The target is a bacterial phosphoglycerate mutase. The site spans its loop from Leu37 to Met45, a helix bearing Trp115 and Trp118, and a cluster of arginines and histidines including Arg30, Arg34, Arg77 and His170.

Target sequence: MNKLAYQHYSVTADLLEKVPSDRAVVILLRHSIRDELPPDGIGYMLPITEEGKQQGAKFGQILGDRLKTLHSSPLARCVETAEALNKGAGLDLPITEDRLLGDPGAFVIDGEIAWSNWERLGSKGVMRHLVTENDALPGMARPGEAAHRLVSHMLAASENRLGVHVFVTHDSLVMATAARLLGEPLDQGSYPDYLEGVFFWQGDGGIHTAYRSWFSVREPLLAGL

The starting design is a 63-residue minibinder with three helices and a short tail: SEERQERLVRRMKQLVKEEGISMLEAAERVEEEIRRYEEDPEEALRLLKELKRIAFSYNLTFG

Predicted starting complex, target first:
């Protein structure tokens, strides 16, 4: 019995009903439930929990045959989330590991140079910069350009195949990418929940974005400024 | 802790150069090295906490 378990995928599942069903749709999705990162370790291999596997599978079941391709950050919790989606959908899709989705992700160009930005600015300072500023921090990409490059990459990887294409990543990448494509200052809101995602698709007027209660349309040529 | 940071970052950069892996993959390797070879459990803990701070310092991927 799943007593009192909050269904973390619920916001994303509700939004899925509002996106088009007649074209390729991309979800940039935060991985499923993990335990707290260990105080004395990196957690690179920290898995999703058993509840995380169950909720991933439930979201996979909701996707069903609409699920067409799976992509993942190389970190174990992202790969395991993609595996759970496969299982729930009753599929055995290949999972493509993609370092634009994590380690280091689309916003980092040179990790050896970039690492000091977090030491200097803190996690909140780096995130605020990625959401609000146009210039590149050392070793990092210009934030708007990185977000649009990631979205263009995901749309291209979907190859216009009708259905849903899921790209499993981390909360910071979801937040920064959503903020830039929406033009919303999301740094003052809550970070994305487990199994929460932002949707992108090509439609009238350009790239459409849906995240929580926000919808936007942006021409590709105006992206990244 | 400055000496620990320098030791850890130096080892990580060496692994990146020699094996062509990412800084985060190198940090994971260094974590394994600390757990396996550091005989003083209190020093091991101090090194692991510093390593986590370093890895968190340039990594959008831990959330």
């Amino acid at each position: 019995m799943n007593k009192l378990a909050y269904q973390h995928y619920s916001v994303t599942a509700d939004l899925l009903e509002k996106v088009p069903s007649d074209r390729a749709v991309v979800i940039l999705l935060r991985h499923s439930i993990r335990d707290e990162l260990p105080p004395d370790g990196i957690g690179y291999m920290l898995p999703i929990t058993e509840e995380g596997k169950q909720q991933g599978a439930k979201f996979g079941q909701i996707l069903g045959d609409r699920l067409k391709t799976l992509h993942s950050s190389p970190l174990a919790r992202c790969v395991e989330t993609a595996e759970a989606l496969n299982k729930g959908a009753g599929l055995d899709l290949p999972i493509t590991e993609d370092r634009l989705l994590g380690d280091p992700g689309a916003f980092v160009i040179d990790g050896e140079i970039a690492w000091s930005n977090w030491e200097r600015l803190g996690s909140k300072g780096v995130m605020r910069h990625l959401v609000t500023e146009n210039d590149a921090l050392p070793g990092m990409a210009r934030p708007g350009e990185a977000a649009h490059r990631l979205v263009s990459h995901m749309l291209a990887a979907s190859e216009n195949r009708l259905g849903v294409h899921v790209f499993v990543t981390h909360d910071s990448l979801v937040m920064a990418t959503a903020a830039r494509l929406l033009g919303e200052p999301l740094d003052q809101g809550s970070y994305p929940d487990y199994l929460e995602g932002v949707f992108f698709w090509q439609g009238d007027g350009g790239i459409h974005t849906a995240y929580r209660s926000w919808f936007s349309v942006r021409e590709p040529l105006l992206a990244g400024l | 802790s400055e000496e620990r940071q320098e030791r850890l970052v130096r080892r990580m950069k060496q692994l990146v150069k020699e094996e062509g892996i990412s800084m985060l993959e190198a940090a994971e390797r260094v974590e394994e090295e600390i757990r396996r070879y550091e005989e003083d459990p209190e020093e091991a803990l101090r090194l692991l906490k510093e390593l986590k701070r370093i890895a968190f310092s340039y990594n959008l991927t831990f959330g």

Nothing here is measured: all structures and effects on binding are computed. Each candidate is compared with the baseline, the best design so far.

## Candidate 1

Problem: Binder Ala27, in helix 2, grazes target Ile42. What does A27M do?

Solution: Predicted affinity decreases, and the binder cannot be placed reliably. Methionine may need more room than this spot offers.

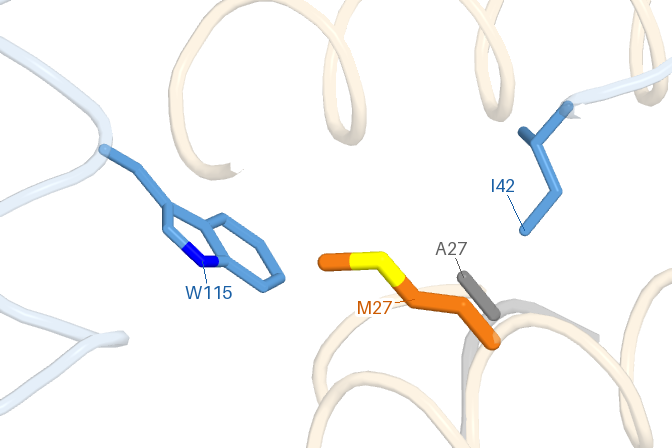
A27M beside target Ile42 and Trp115, with the old side chain gray, the new one orange and target residues blue. These views use one predicted model apiece and draw its polar contacts as dashes; the discussion ignores those that don't recur across predictions.

## Candidate 2

Problem: How does A27L fare, putting a branched side chain at that light contact with target Ile42?

Solution: It is a poorer predicted binder, with an uncertain pose. Both larger residues lose, suggesting that space here is limited.

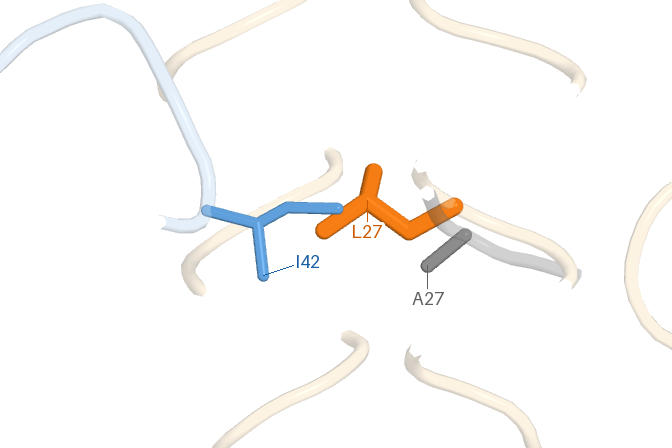
A27L laid onto the baseline pose, beside target Ile42.

## Candidate 3

Problem: Binder Lys49, in helix 3, brushes target Pro39 and Asp40. What follows from K49R?

Solution: Predicted affinity is about unchanged, and lysine stays. Arginine keeps the charge but finds no lasting contact, so this position seems peripheral.

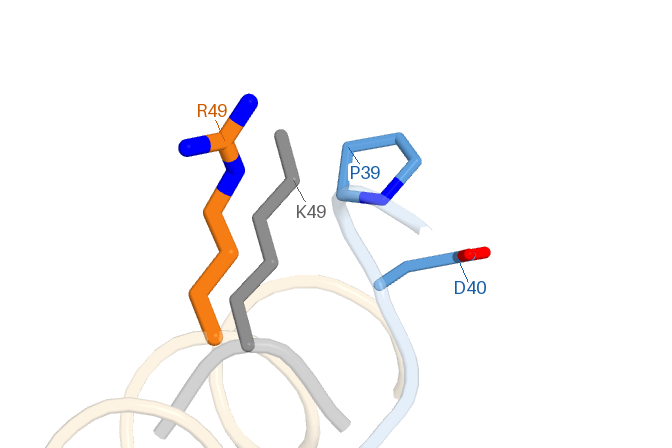
K49R near target Pro39 and Asp40.

## Candidate 4

Problem: Binder Ser57, in helix 3, rests against target Trp115 and Trp118. What does S57R do?

Solution: It comes out behind in the prediction, without a dependable pose. Arginine can stack on tryptophan, but is probably too long here.

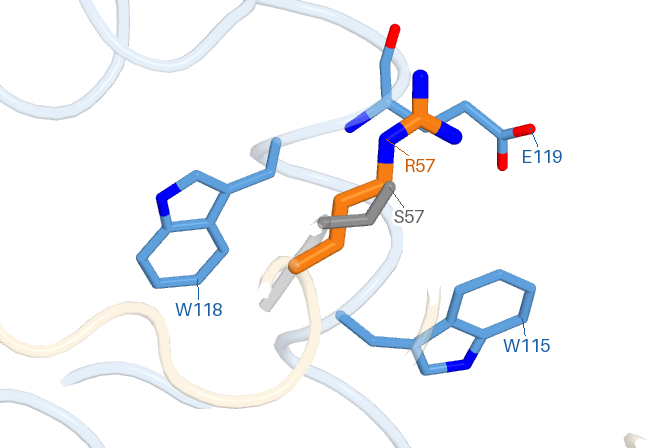
S57R laid onto the baseline pose, with target Trp115, Trp118 and Glu119.

## Candidate 5

Problem: Binder Leu48, in helix 3, contacts target Asp40, while tail residue Asn59 skims target Trp118. How does L48Y+N59Y fare?

Solution: The pair is expected to reduce affinity. The pose is unresolved, and either bulky ring could be responsible.

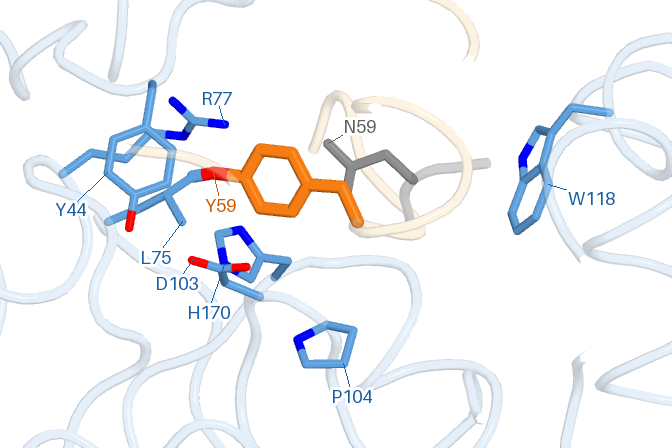
N59Y with target residues including Trp118 and His170.

## Candidate 6

Problem: Binder Ala55, in helix 3, sits against target Ile42. What follows from A55R?

Solution: Predicted affinity decreases, and no reliable pose emerges. A long, charged side chain probably suits this close hydrophobic contact poorly.

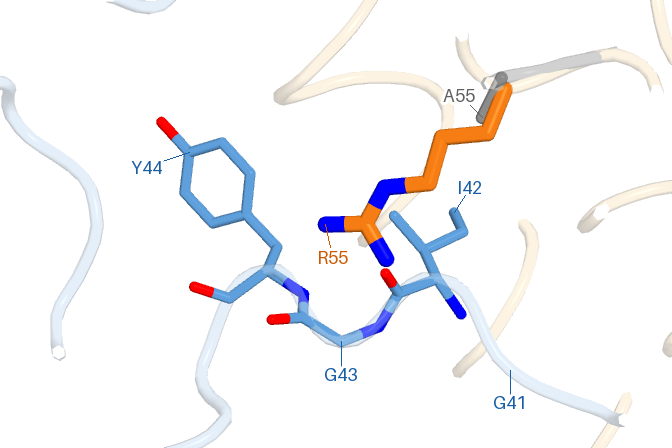
A55R laid onto the baseline pose, beside target Gly41 through Tyr44.

## Candidate 7

Problem: Binder Met23, in helix 2, meets target Glu112, and binder Phe56, in helix 3, meets target Ser123. What does M23P+F56W do?

Solution: This is expected to be a weaker binder, and its placement is uncertain. Proline may alter the helix's start, or tryptophan may crowd the interface; neither is tested alone.

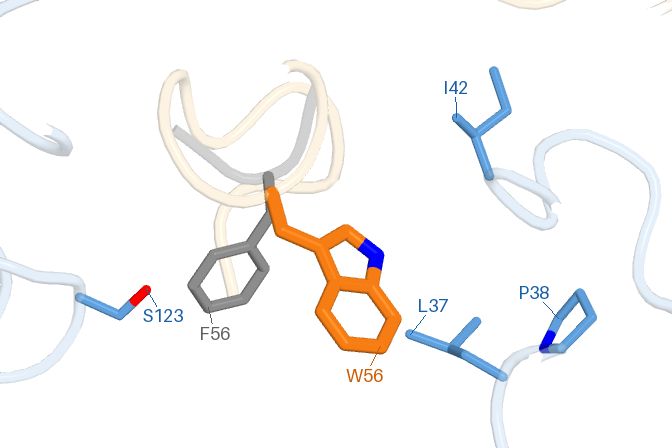
F56W with target Leu37, Pro38, Ile42 and Ser123.

## Candidate 8

Problem: Binder Lys49 lightly touches target Pro39 and Asp40. Tail residue Thr61 lies against target Gly102 and His170, its backbone hydrogen-bonding to target Arg77 and His170. How does K49R+T61V fare?

Solution: It is a poorer predicted binder, lacking a settled pose. K49R alone is neutral, which points to T61V. Swapping a hydroxyl for a methyl may be costly in these polar surroundings.

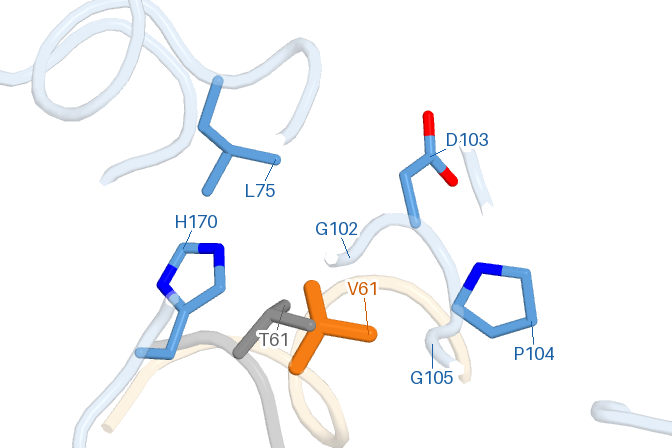
T61V with target residues including Gly102 and His170.

## Candidate 9

Problem: Binder Gln5, in helix 1, leans on target Trp115, and binder Asn59 grazes target Trp118. What follows from Q5R+N59G?

Solution: Predicted affinity increases, and both substitutions enter the baseline. Each position keeps the same contact, so these contacts do not explain the gain. Arginine's charge may favor the aromatic ring, or glycine may ease the turn into the tail, but neither can be credited alone.

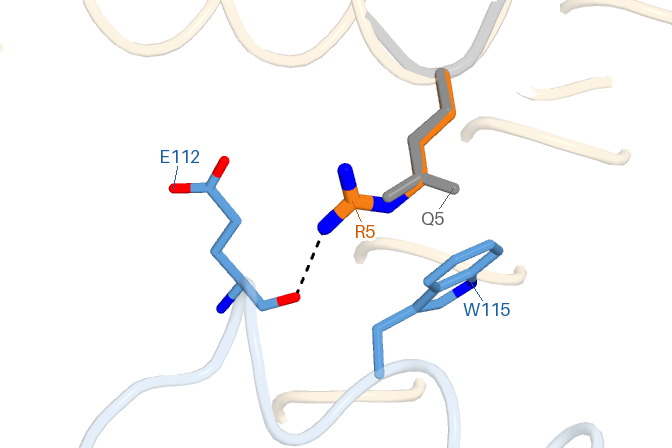
Q5R near target Glu112 and Trp115, with the old binder laid onto the new pose.

## Candidate 10

Problem: In binder helix 3, Leu51 contacts target Ile42 and Ser57 contacts target Trp115. What does L51M+S57Y do?

Solution: The candidate comes out behind in the prediction, with no trustworthy pose. Crowding at position 57 would echo S57R, though methionine may contribute.

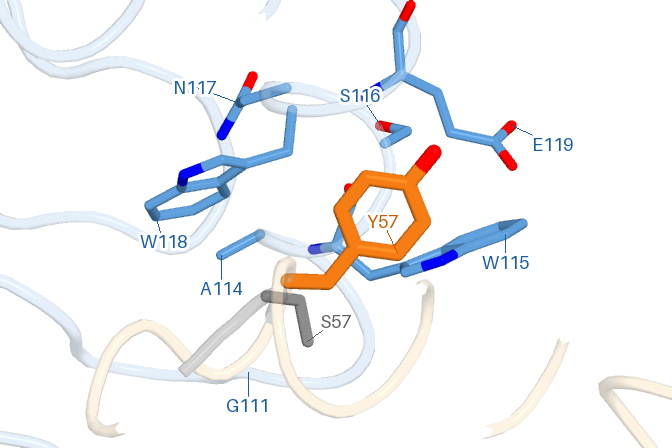
S57Y laid onto the baseline pose, with target residues including Trp115 and Trp118.

## Candidate 11

Problem: Binder Leu51 touches target Ile42, and binder Tyr58, ending helix 3, lies against target Gly111. How does L51T+Y58Q fare?

Solution: Predicted affinity decreases, and the pose is unclear. Both substitutions remove hydrophobic surface, so either might loosen the fit.

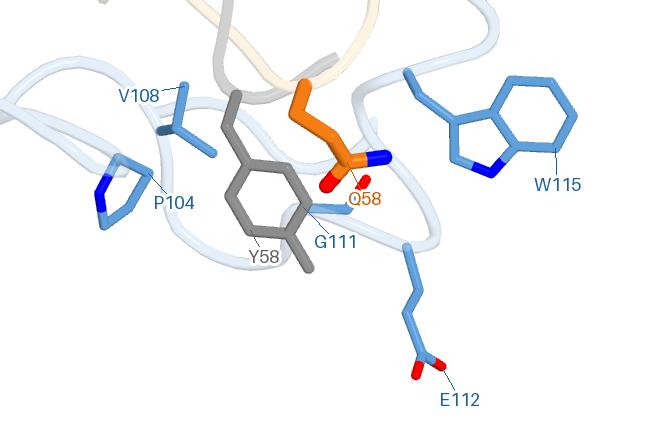
Y58Q with target residues including Gly111, Glu112 and Trp115.

## Candidate 12

Problem: Tail residue Phe62 rests on target Ile42, its backbone hydrogen-bonding to target Arg34 and Arg77. What follows from F62E?

Solution: This is a far better predicted binder and becomes the baseline. Glu62 touches target Leu37 in place of those contacts. Binder Leu24, Ala27 and Glu28 now meet target Ile42, while binder Ala55 leaves it. Binder Arg35 loses its salt bridge to target Asp40, and binder Leu60 leaves target Trp118.

Removing the ring may free target Ile42 to settle against helix 2. The target's nearby arginines may also welcome a negative charge, though Glu62 shows no salt bridge.

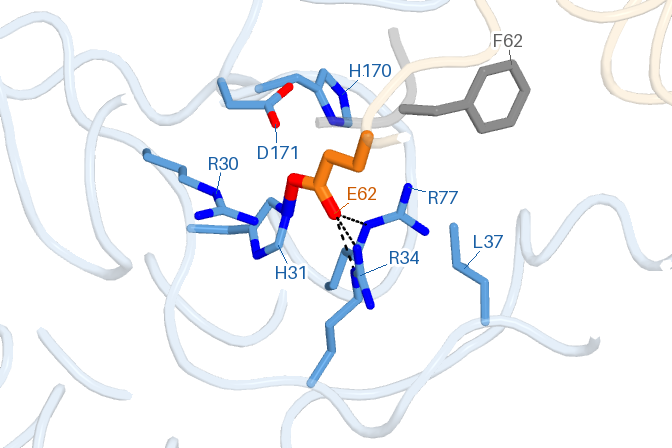
F62E with target residues including Arg34, Leu37 and Arg77, the old binder laid onto the new pose.

## Candidate 13

Problem: Binder Tyr58 contacts target Gly111 and hydrogen-bonds to target Glu112's backbone, while binder Glu62 touches target Leu37. What does Y58N+E62K do?

Solution: Predicted affinity decreases sharply. In a shifted pose, Asn58 meets target Trp115 instead, while Lys62 keeps its contact and bonds through its backbone to target Arg77. Binder Arg5 and Met23 gain contacts, but binder Leu24 and Glu28 leave target Ile42. Positive charge near the arginines, loss of the tyrosine, or both could be responsible.

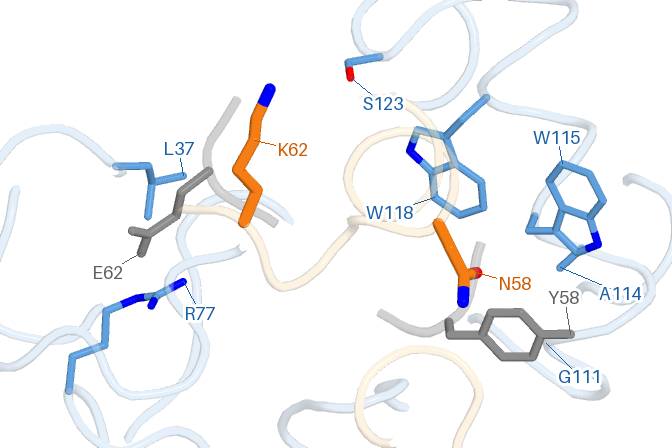
Y58N+E62K with target residues including Leu37, Arg77, Gly111 and Trp115.

## Candidate 14

Problem: Binder Leu48 skims target Asp40. Binder Ser57 nestles among target Gly111, Ala114, Trp115 and Trp118, hydrogen-bonding to that glycine's backbone. How does L48V+S57Q fare?

Solution: It is expected to be a much weaker binder and cannot be placed reliably. Glutamine probably overfills serine's niche, although valine, which favors helices less than leucine does, may share the blame.

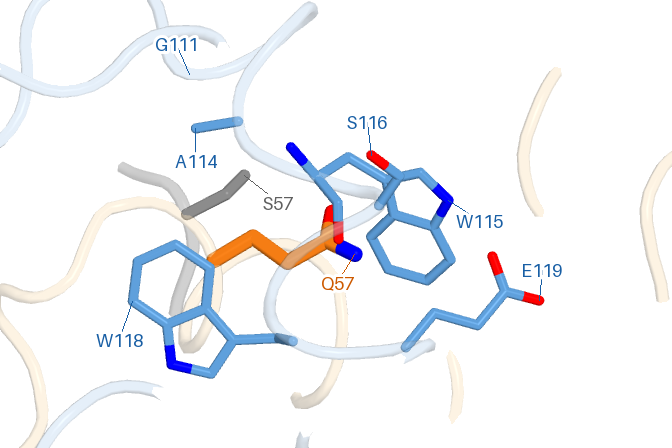
S57Q laid onto the baseline pose, with target residues including Gly111, Trp115 and Trp118.

## Candidate 15

Problem: Binder Glu28, in helix 2, touches target Ile42, Tyr44 and Met45, hydrogen-bonding to the backbones of the latter two. What follows from E28V?

Solution: The substitution is expected to reduce affinity. Valine still touches target Ile42 and Tyr44, but its side chain cannot hydrogen-bond. The pose shifts, adding some contacts elsewhere but drawing binder Leu24 and Ala27 off target Ile42. Glutamate's bonds probably anchor helix 2 to this loop.

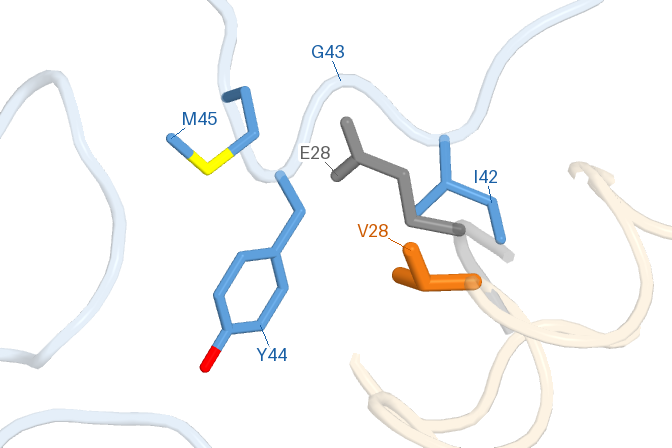
E28V beside target Ile42 through Met45.

## Candidate 16

Problem: Binder Glu25, in helix 2, contacts target Tyr44 and forms a salt bridge with target Arg99, close to the like charge of target Asp103. What does E25D do?

Solution: It comes out far behind in the prediction, with an unresolved pose. The shorter aspartate may reach its partners poorly while keeping the repulsion.

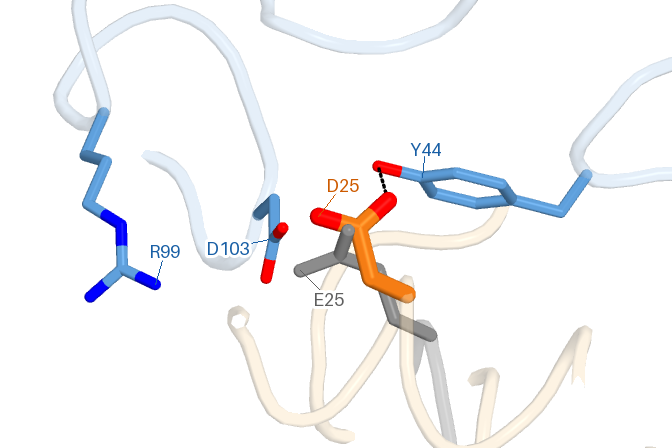
E25D with target Tyr44, Arg99 and Asp103.

## Candidate 17

Problem: How does E25F fare, replacing that same glutamate beside target Tyr44, Arg99 and Asp103?

Solution: Predicted affinity increases, and the substitution is kept. Phe25 lies against target Tyr44 and Met45. Binder Glu28 gains a hydrogen bond to target Gly43's backbone, while binder Thr61 loses one to target His170. Hydrophobic contact and relief from repulsion apparently outweigh the lost salt bridge.

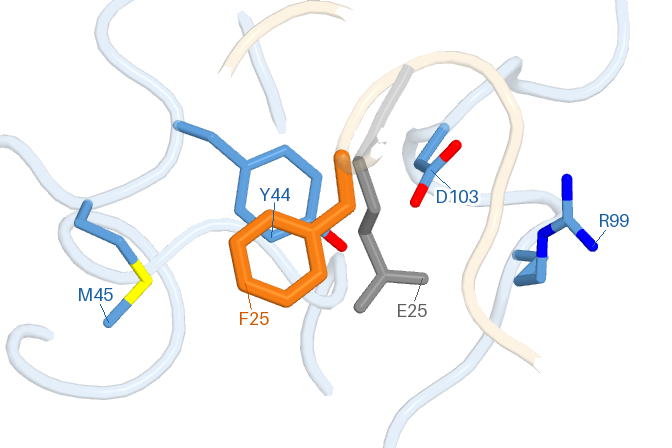
E25F with target Tyr44, Met45, Arg99 and Asp103.

## What the target favors

The best design carries Q5R+E25F+N59G+F62E and is a far better predicted binder than the start, with a confidently modelled interface: SEERRERLVRRMKQLVKEEGISMLFAAERVEEEIRRYEEDPEEALRLLKELKRIAFSYGLTEG

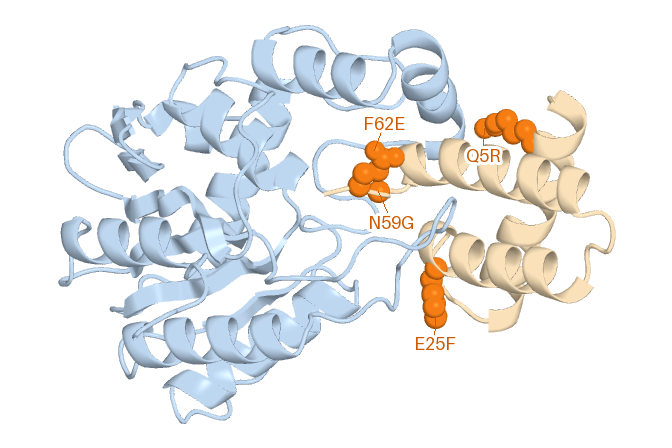
The final complex, with the target pale blue, the binder pale orange and substituted side chains as orange spheres.

The predictions favor a binder whose helix 2 fits closely against target Ile42 through Met45. That means hydrophobic Leu24, aromatic Phe25, small Ala27, and Glu28 to hydrogen-bond with the target's backbone. At the target's tryptophan-bearing helix, they favor the binder's small, polar Ser57, probably with aromatic Tyr58 beside it.

In the tail, they favor glutamate over phenylalanine at position 62, near the target's arginines, and apparently threonine at 61. Binder Arg5 and Gly59 are supported only as a pair. They disfavor bulk at binder positions 27 and 57, arginine at 55, valine at 28, aspartate at 25 and possibly positive charge at 62.